The surface that the binder covers on this target, an Xcc1710-like domain-containing protein from Alphaproteobacteria, is made of short strands, their adjoining loops and a neighbouring helical stretch. The binder is an antibody Fv, with heavy-chain residues marked H: and light-chain residues marked L:, each numbered sequentially along its chain. All structures and binding outcomes here come from prediction, and none is measured.

Target sequence: MDITPHIRESQVVVDGYGDGGFRINGERREGGLIVLETEALSIPAVSMDDLTPAVLQPLVDRADVLDVVIFGTGARMAFLSPEVMELLDRHRIGFDPMDTGAACRSFNVLVTEDRRAAAVLLPV

Starting design: VH: QVQLVQSGAEVKKPGASVKVSCKASGYTFTLDDIHWVRQAPGQRLEWMGWIDLENDETKYSQKFQGRVTITRDTSASTAYMELSSLRSEDTAVYYCAGNSDTEYSLNAFYYWGQGTLVTVSS VL: DIQMTQSPSTLSASVGDRVTITCRASQSLNLLLAWYQQKPGKAPKLLIYDASSLASGVPSRFSGSGSGTEFTLTISSLQPDDFATYYCQQAIFLNTTFGQGTKVEIK

The starting design is the current lead at the outset, and the model cannot place it reliably on the target.

Design 1 pairs H:p.Leu106Arg in CDR-H3 with L:p.Asn30Ile in CDR-L1, and predicted binding is reduced. One swap trades a hydrophobe for a positive charge, the other an amide for a hydrophobe. With no dependable pose before or after, contacts cannot explain the result.

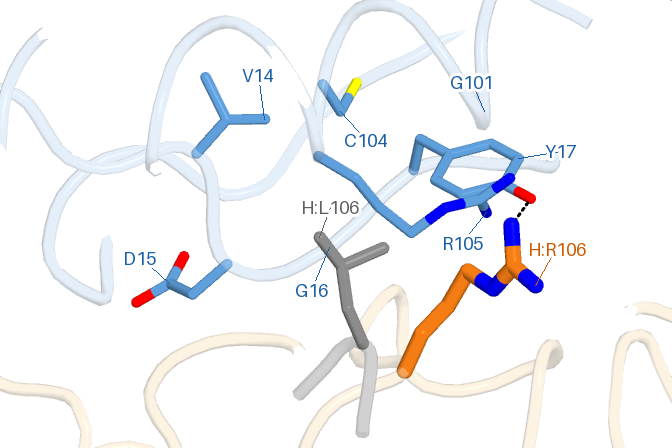
H:p.Leu106Arg near target Asp15, Tyr17 and Arg105, with the old side chain gray, the new one orange and target residues blue. In every panel, a dashed line is a polar contact in that particular model; the description keeps to bonds found in a majority of the models.

Design 2 makes the single swap L:p.Asn30Trp, which is predicted to be harmful. A large aromatic ring replaces a small polar group, but the placement remains too uncertain to say what it meets.

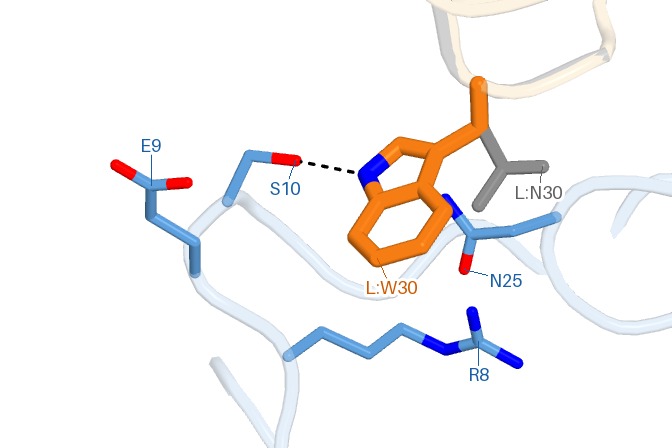
L:p.Asn30Trp near target Arg8, Glu9 and Asn25, with the old binder laid onto the new pose.

Design 3 combines L:p.Ile92Glu and L:p.Phe93Asn in CDR-L3, and the modelled interaction gets weaker. Adjacent hydrophobic side chains become polar, one of them acidic. There is still no trustworthy pose to show which change matters.

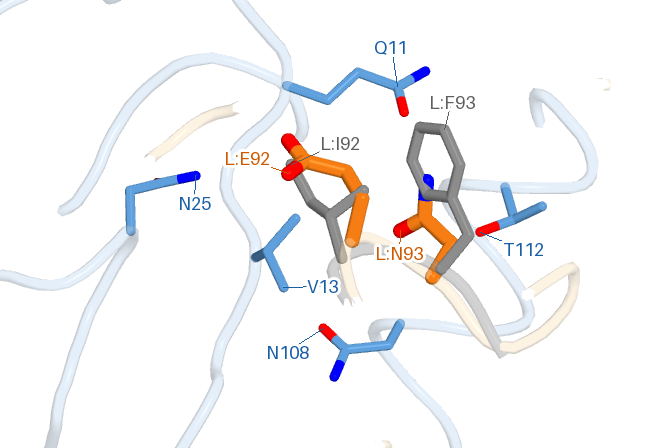
L:p.Ile92Glu and L:p.Phe93Asn near target Gln11, Val13 and Asn25, with the old binder laid onto the new pose.

With L:p.Leu94Ala, design 4 has reduced predicted binding. The swap trims a CDR-L3 side chain to a methyl group, and neither version docks clearly enough to suggest a cause. The starting design remains the current lead.

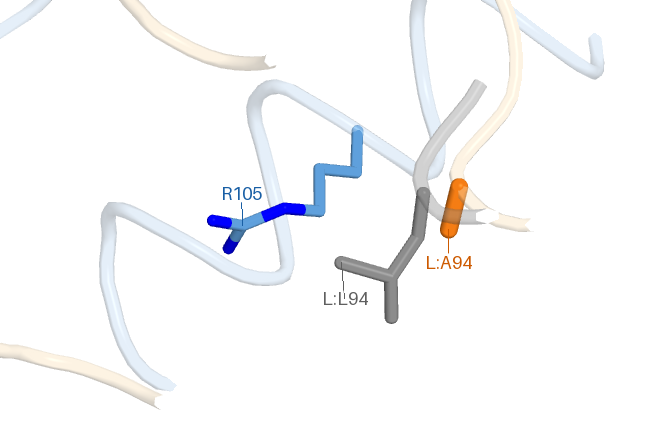
L:p.Leu94Ala shown with target Arg105.

Design 5 carries H:p.Glu103Asp and H:p.Leu106Ile, both in CDR-H3, and predicted binding is improved. A credible pose now appears. H:Ile106 forms a backbone-to-backbone hydrogen bond with target Asp15 and rests against target Asp15, Gly16, Tyr17 and Arg105, while H:Asp103 only grazes target Arg23. Isoleucine branches close to the backbone and favors an extended conformation, which may suit pairing with a target strand. Neither swap is tested alone, so they share the credit, and both go forward in the current lead.

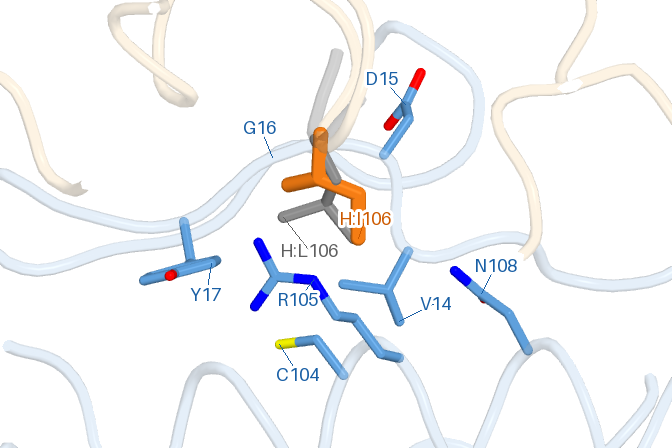
H:p.Leu106Ile beside target Asp15, Gly16, Tyr17 and Arg105.

Design 6 introduces H:p.Asn55Lys in CDR-H2 and L:p.Leu32Ile in CDR-L1, and the modelled interaction gets much weaker. In the current lead, H:Asn55 hydrogen-bonds to the backbone of target Ala75 and lies against target Arg76, while L:Leu32 touches target Val13 and Asn108. The variant loses its reliable pose. A lysine beside an arginine could be repelled, and isoleucine may fit differently from leucine, but the effects cannot be separated.

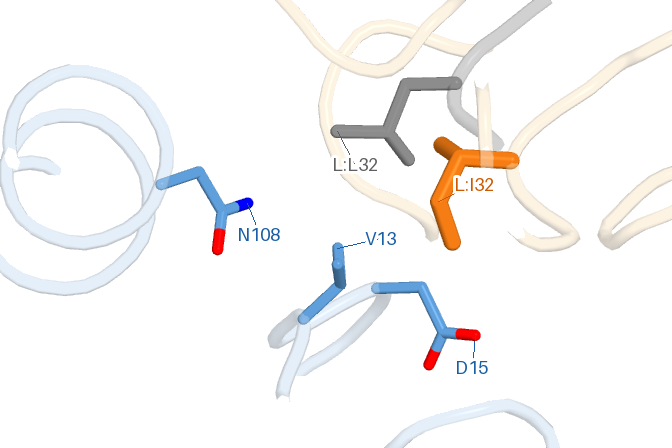
L:p.Leu32Ile beside target Val13, Asp15 and Asn108.

In design 7, L:p.Leu32Pro comes with the framework swap L:p.Tyr49Trp, a pair predicted to be very harmful. L:Leu32 had leaned on target Val13 and Asn108, and L:Tyr49 had just brushed target Arg23; now no placement is convincing. Proline may distort the loop, or tryptophan may crowd the edge of the interface.

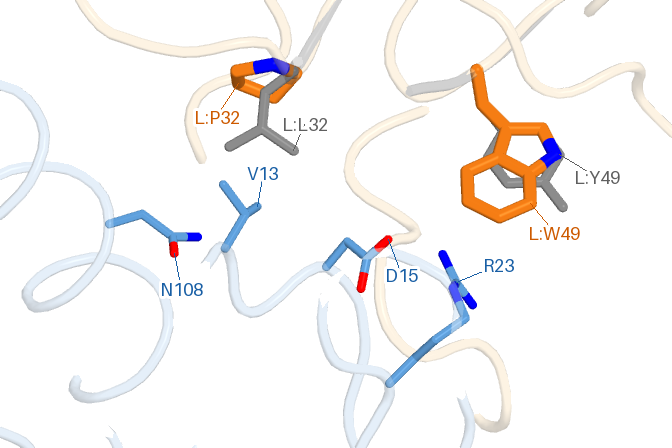
L:p.Leu32Pro and L:p.Tyr49Trp near target Val13, Arg23 and Asn108, with the variant laid onto the earlier design's pose.

Design 8 brings together H:p.Glu57Met in CDR-H2, L:p.Asn30Arg and L:p.Ile92Arg, and the modelled interaction gets stronger. The pose shifts. H:Glu57 had sat near the like charge of target Asp99, whereas neutral H:Met57 lies against target Val109. L:Asn30 had hydrogen-bonded to target Gln11 and touched Val13. L:Arg30 instead makes salt bridges with target Glu9 and Glu27, bonds to the Glu9 backbone and contacts Asn25. L:Ile92 had rested on target Thr112, and L:Arg92 now hydrogen-bonds to the backbone of target Arg8, Glu9 and Gln11 while touching Val13. Arginine's reach and hydrogen-bond donors plausibly suit this loop of carboxylates and exposed carbonyls.

Elsewhere, H:Asp32 gains a salt bridge to target Arg105 as H:Asp33 loses its own. H:Trp50 meets target Val109, H:Asp52 is no longer close to target Asp99, and H:Ile106 leaves target Tyr17. With so much rearranged, no single swap can claim the gain, and all three enter the current lead.

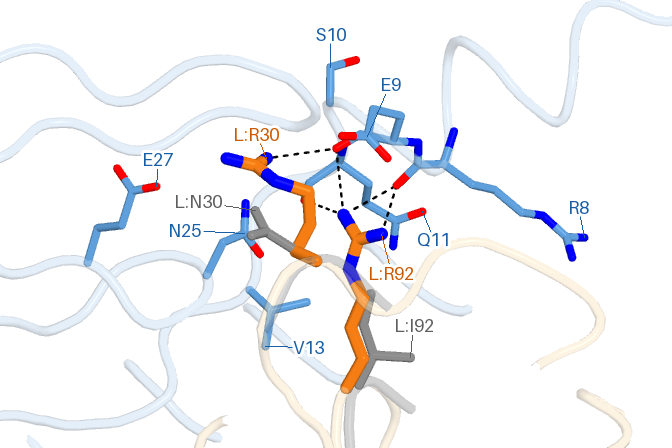
L:p.Ile92Arg and L:p.Asn30Arg near target Arg8, Glu9, Gln11 and Glu27, with the old binder laid onto the new pose.

Design 9 applies H:p.Lys59Trp in CDR-H2, H:p.Tyr104Arg in CDR-H3 and L:p.Leu32Arg, and predicted binding is sharply reduced. H:Lys59 had formed a salt bridge with target Glu113 and touched Val109. The H:Tyr104 backbone had bonded to target Arg23, and L:Leu32 had nestled against target Val13, Asp15 and Asn25. The variant has no dependable pose. Tryptophan cannot keep the salt bridge, and a new positive charge near target Arg23 may be unwelcome, though any of the swaps could be responsible.

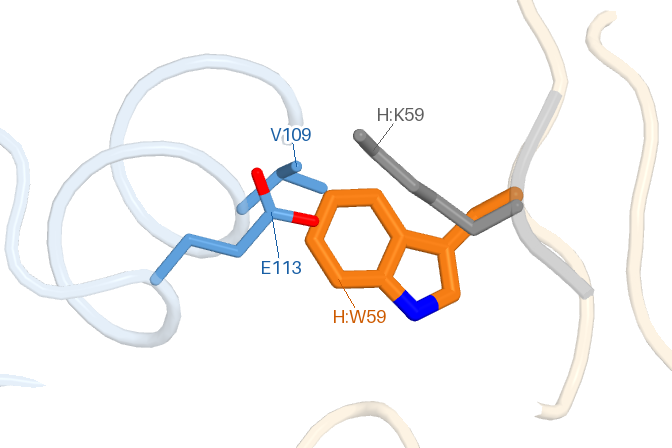
H:p.Lys59Trp near target Val109 and Glu113, with the variant laid onto the earlier design's pose.

Design 10 tests L:p.Leu32Thr alone, and predicted binding is essentially unchanged. Threonine keeps the contacts with target Asp15 and Asn25 but loses Val13, while H:Asp33 picks up contact with target Arg105. Leucine's reach to Val13 therefore seems dispensable in this pose. The current lead keeps L:Leu32.

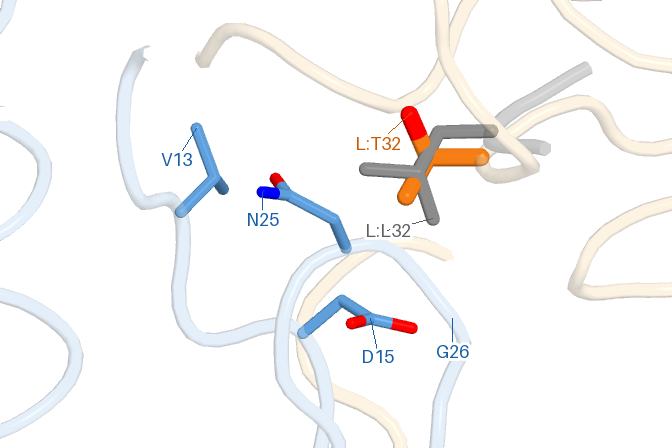
L:p.Leu32Thr beside target Val13, Asp15 and Asn25.

Design 11 makes H:p.Asp32Leu in CDR-H1, and the modelled interaction gets far weaker. The aspartate had hydrogen-bonded to target Tyr17 and formed a salt bridge with Arg105; leucine can do neither and scarcely reaches Arg105. H:Asn55 gains a hydrogen bond to target Ser106, but L:Arg30 loses its salt bridge to target Glu9, and L:Arg92 and L:Phe93 come off target Val13. This suggests that the carboxylate helps hold the whole Fv in position.

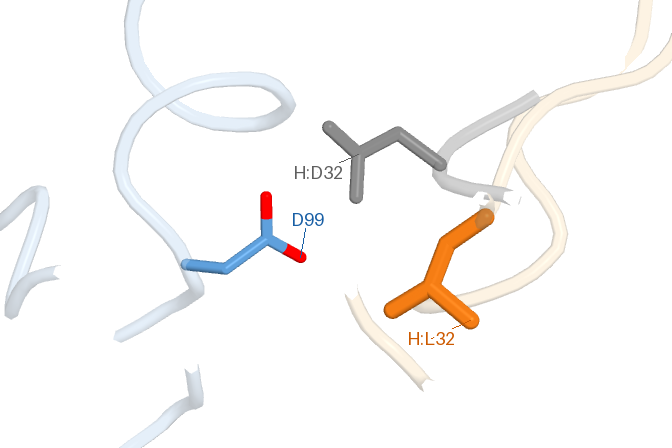
H:p.Asp32Leu shown with target Asp99, with the old binder laid onto the new pose.

For design 12, H:p.Tyr104Trp is joined by L:p.Asp50Glu in CDR-L2, and predicted binding is greatly reduced. Both original residues engage target Arg23, H:Tyr104 through its backbone and L:Asp50 through a salt bridge, although the latter also sits near the like charge of target Asp15. The pose becomes uncertain. Both swaps keep the chemical class while adding size, so this spot may have little spare room.

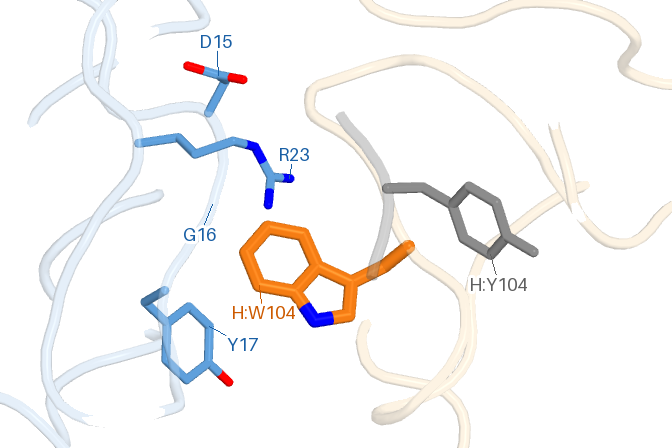
H:p.Tyr104Trp near target Asp15, Tyr17 and Arg23, with the variant laid onto the earlier design's pose.

Design 13 makes H:p.Asp32Glu, which is predicted to be helpful. Glutamate retains the hydrogen bond to target Tyr17 and the salt bridge and packing with Arg105, and it also lies against Tyr17. The extra methylene probably adds contact without giving up the charge that leucine lacked. This design becomes the current lead.

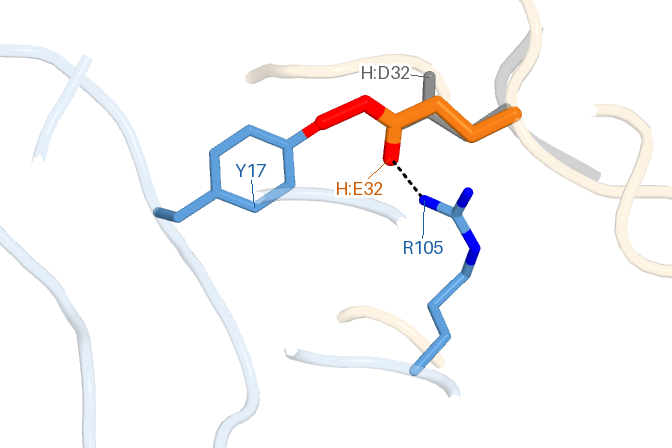
H:p.Asp32Glu beside target Tyr17 and Arg105.

Design 14 combines H:p.Asp33Ala in CDR-H1 with H:p.Asp101Ser in CDR-H3, and the modelled interaction gets much weaker. H:Asp33 had touched target Arg105, but alanine makes no lasting contact. H:Ser101 keeps the aspartate's contact with target Tyr17 and adds a backbone-to-backbone hydrogen bond to it. On the light chain, however, L:Ser28 and L:Arg30 lose hydrogen bonds to target Glu9, and L:Arg92 leaves target Val13. Removing both acids near target Arg105 and Tyr17 may unsettle the wider interface, although their separate roles are unresolved.

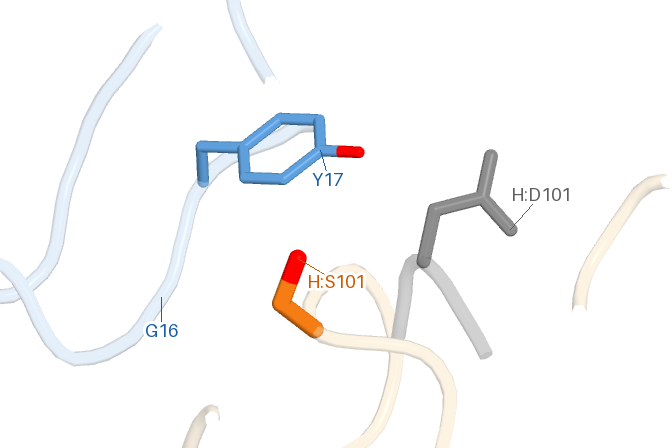
H:p.Asp101Ser beside target Gly16 and Tyr17.

The best overall is design 13, carrying H:p.Asp32Glu, H:p.Glu57Met, H:p.Glu103Asp, H:p.Leu106Ile, L:p.Asn30Arg and L:p.Ile92Arg. Its predicted binding is greatly improved over the start, and its interface is modelled with moderate confidence.

Final design: VH: QVQLVQSGAEVKKPGASVKVSCKASGYTFTLEDIHWVRQAPGQRLEWMGWIDLENDMTKYSQKFQGRVTITRDTSASTAYMELSSLRSEDTAVYYCAGNSDTDYSINAFYYWGQGTLVTVSS VL: DIQMTQSPSTLSASVGDRVTITCRASQSLRLLLAWYQQKPGKAPKLLIYDASSLASGVPSRFSGSGSGTEFTLTISSLQPDDFATYYCQQARFLNTTFGQGTKVEIK

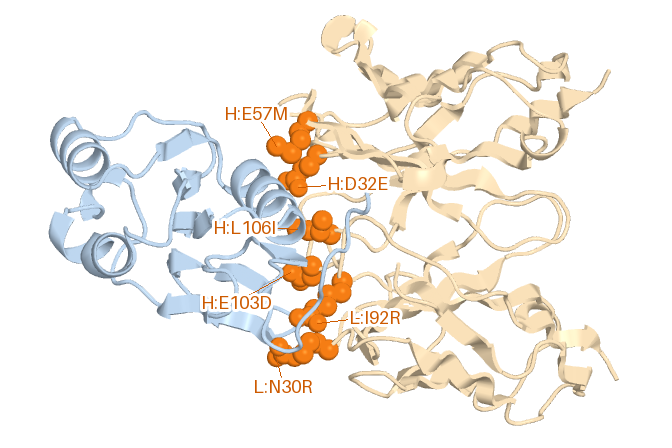
The whole final complex, with the target pale blue, the binder pale orange and side chains that differ from the start as orange spheres.

On this target, the predictions favor acidic side chains around Arg105 and Tyr17. The clearest case is H:32, where glutamate outperforms aspartate and leucine falls far behind, with H:Asp33, H:Asp52 and H:Asp101 contacting the same patch. Evidence from combined swaps favors arginines at L:30 and L:92 for the target loop around Glu9, isoleucine at H:106 against target Asp15, and methionine at H:57, which joins H:Trp50 on target Val109. The best model also keeps H:Lys59 paired with target Glu113, and H:Tyr104 and L:Asp50 at target Arg23, while L:32 accepts either leucine or threonine. The predictions argue against stripping acids from the Arg105 patch and, less certainly, against enlarging the residues around target Arg23 or giving up the salt bridge to target Glu113.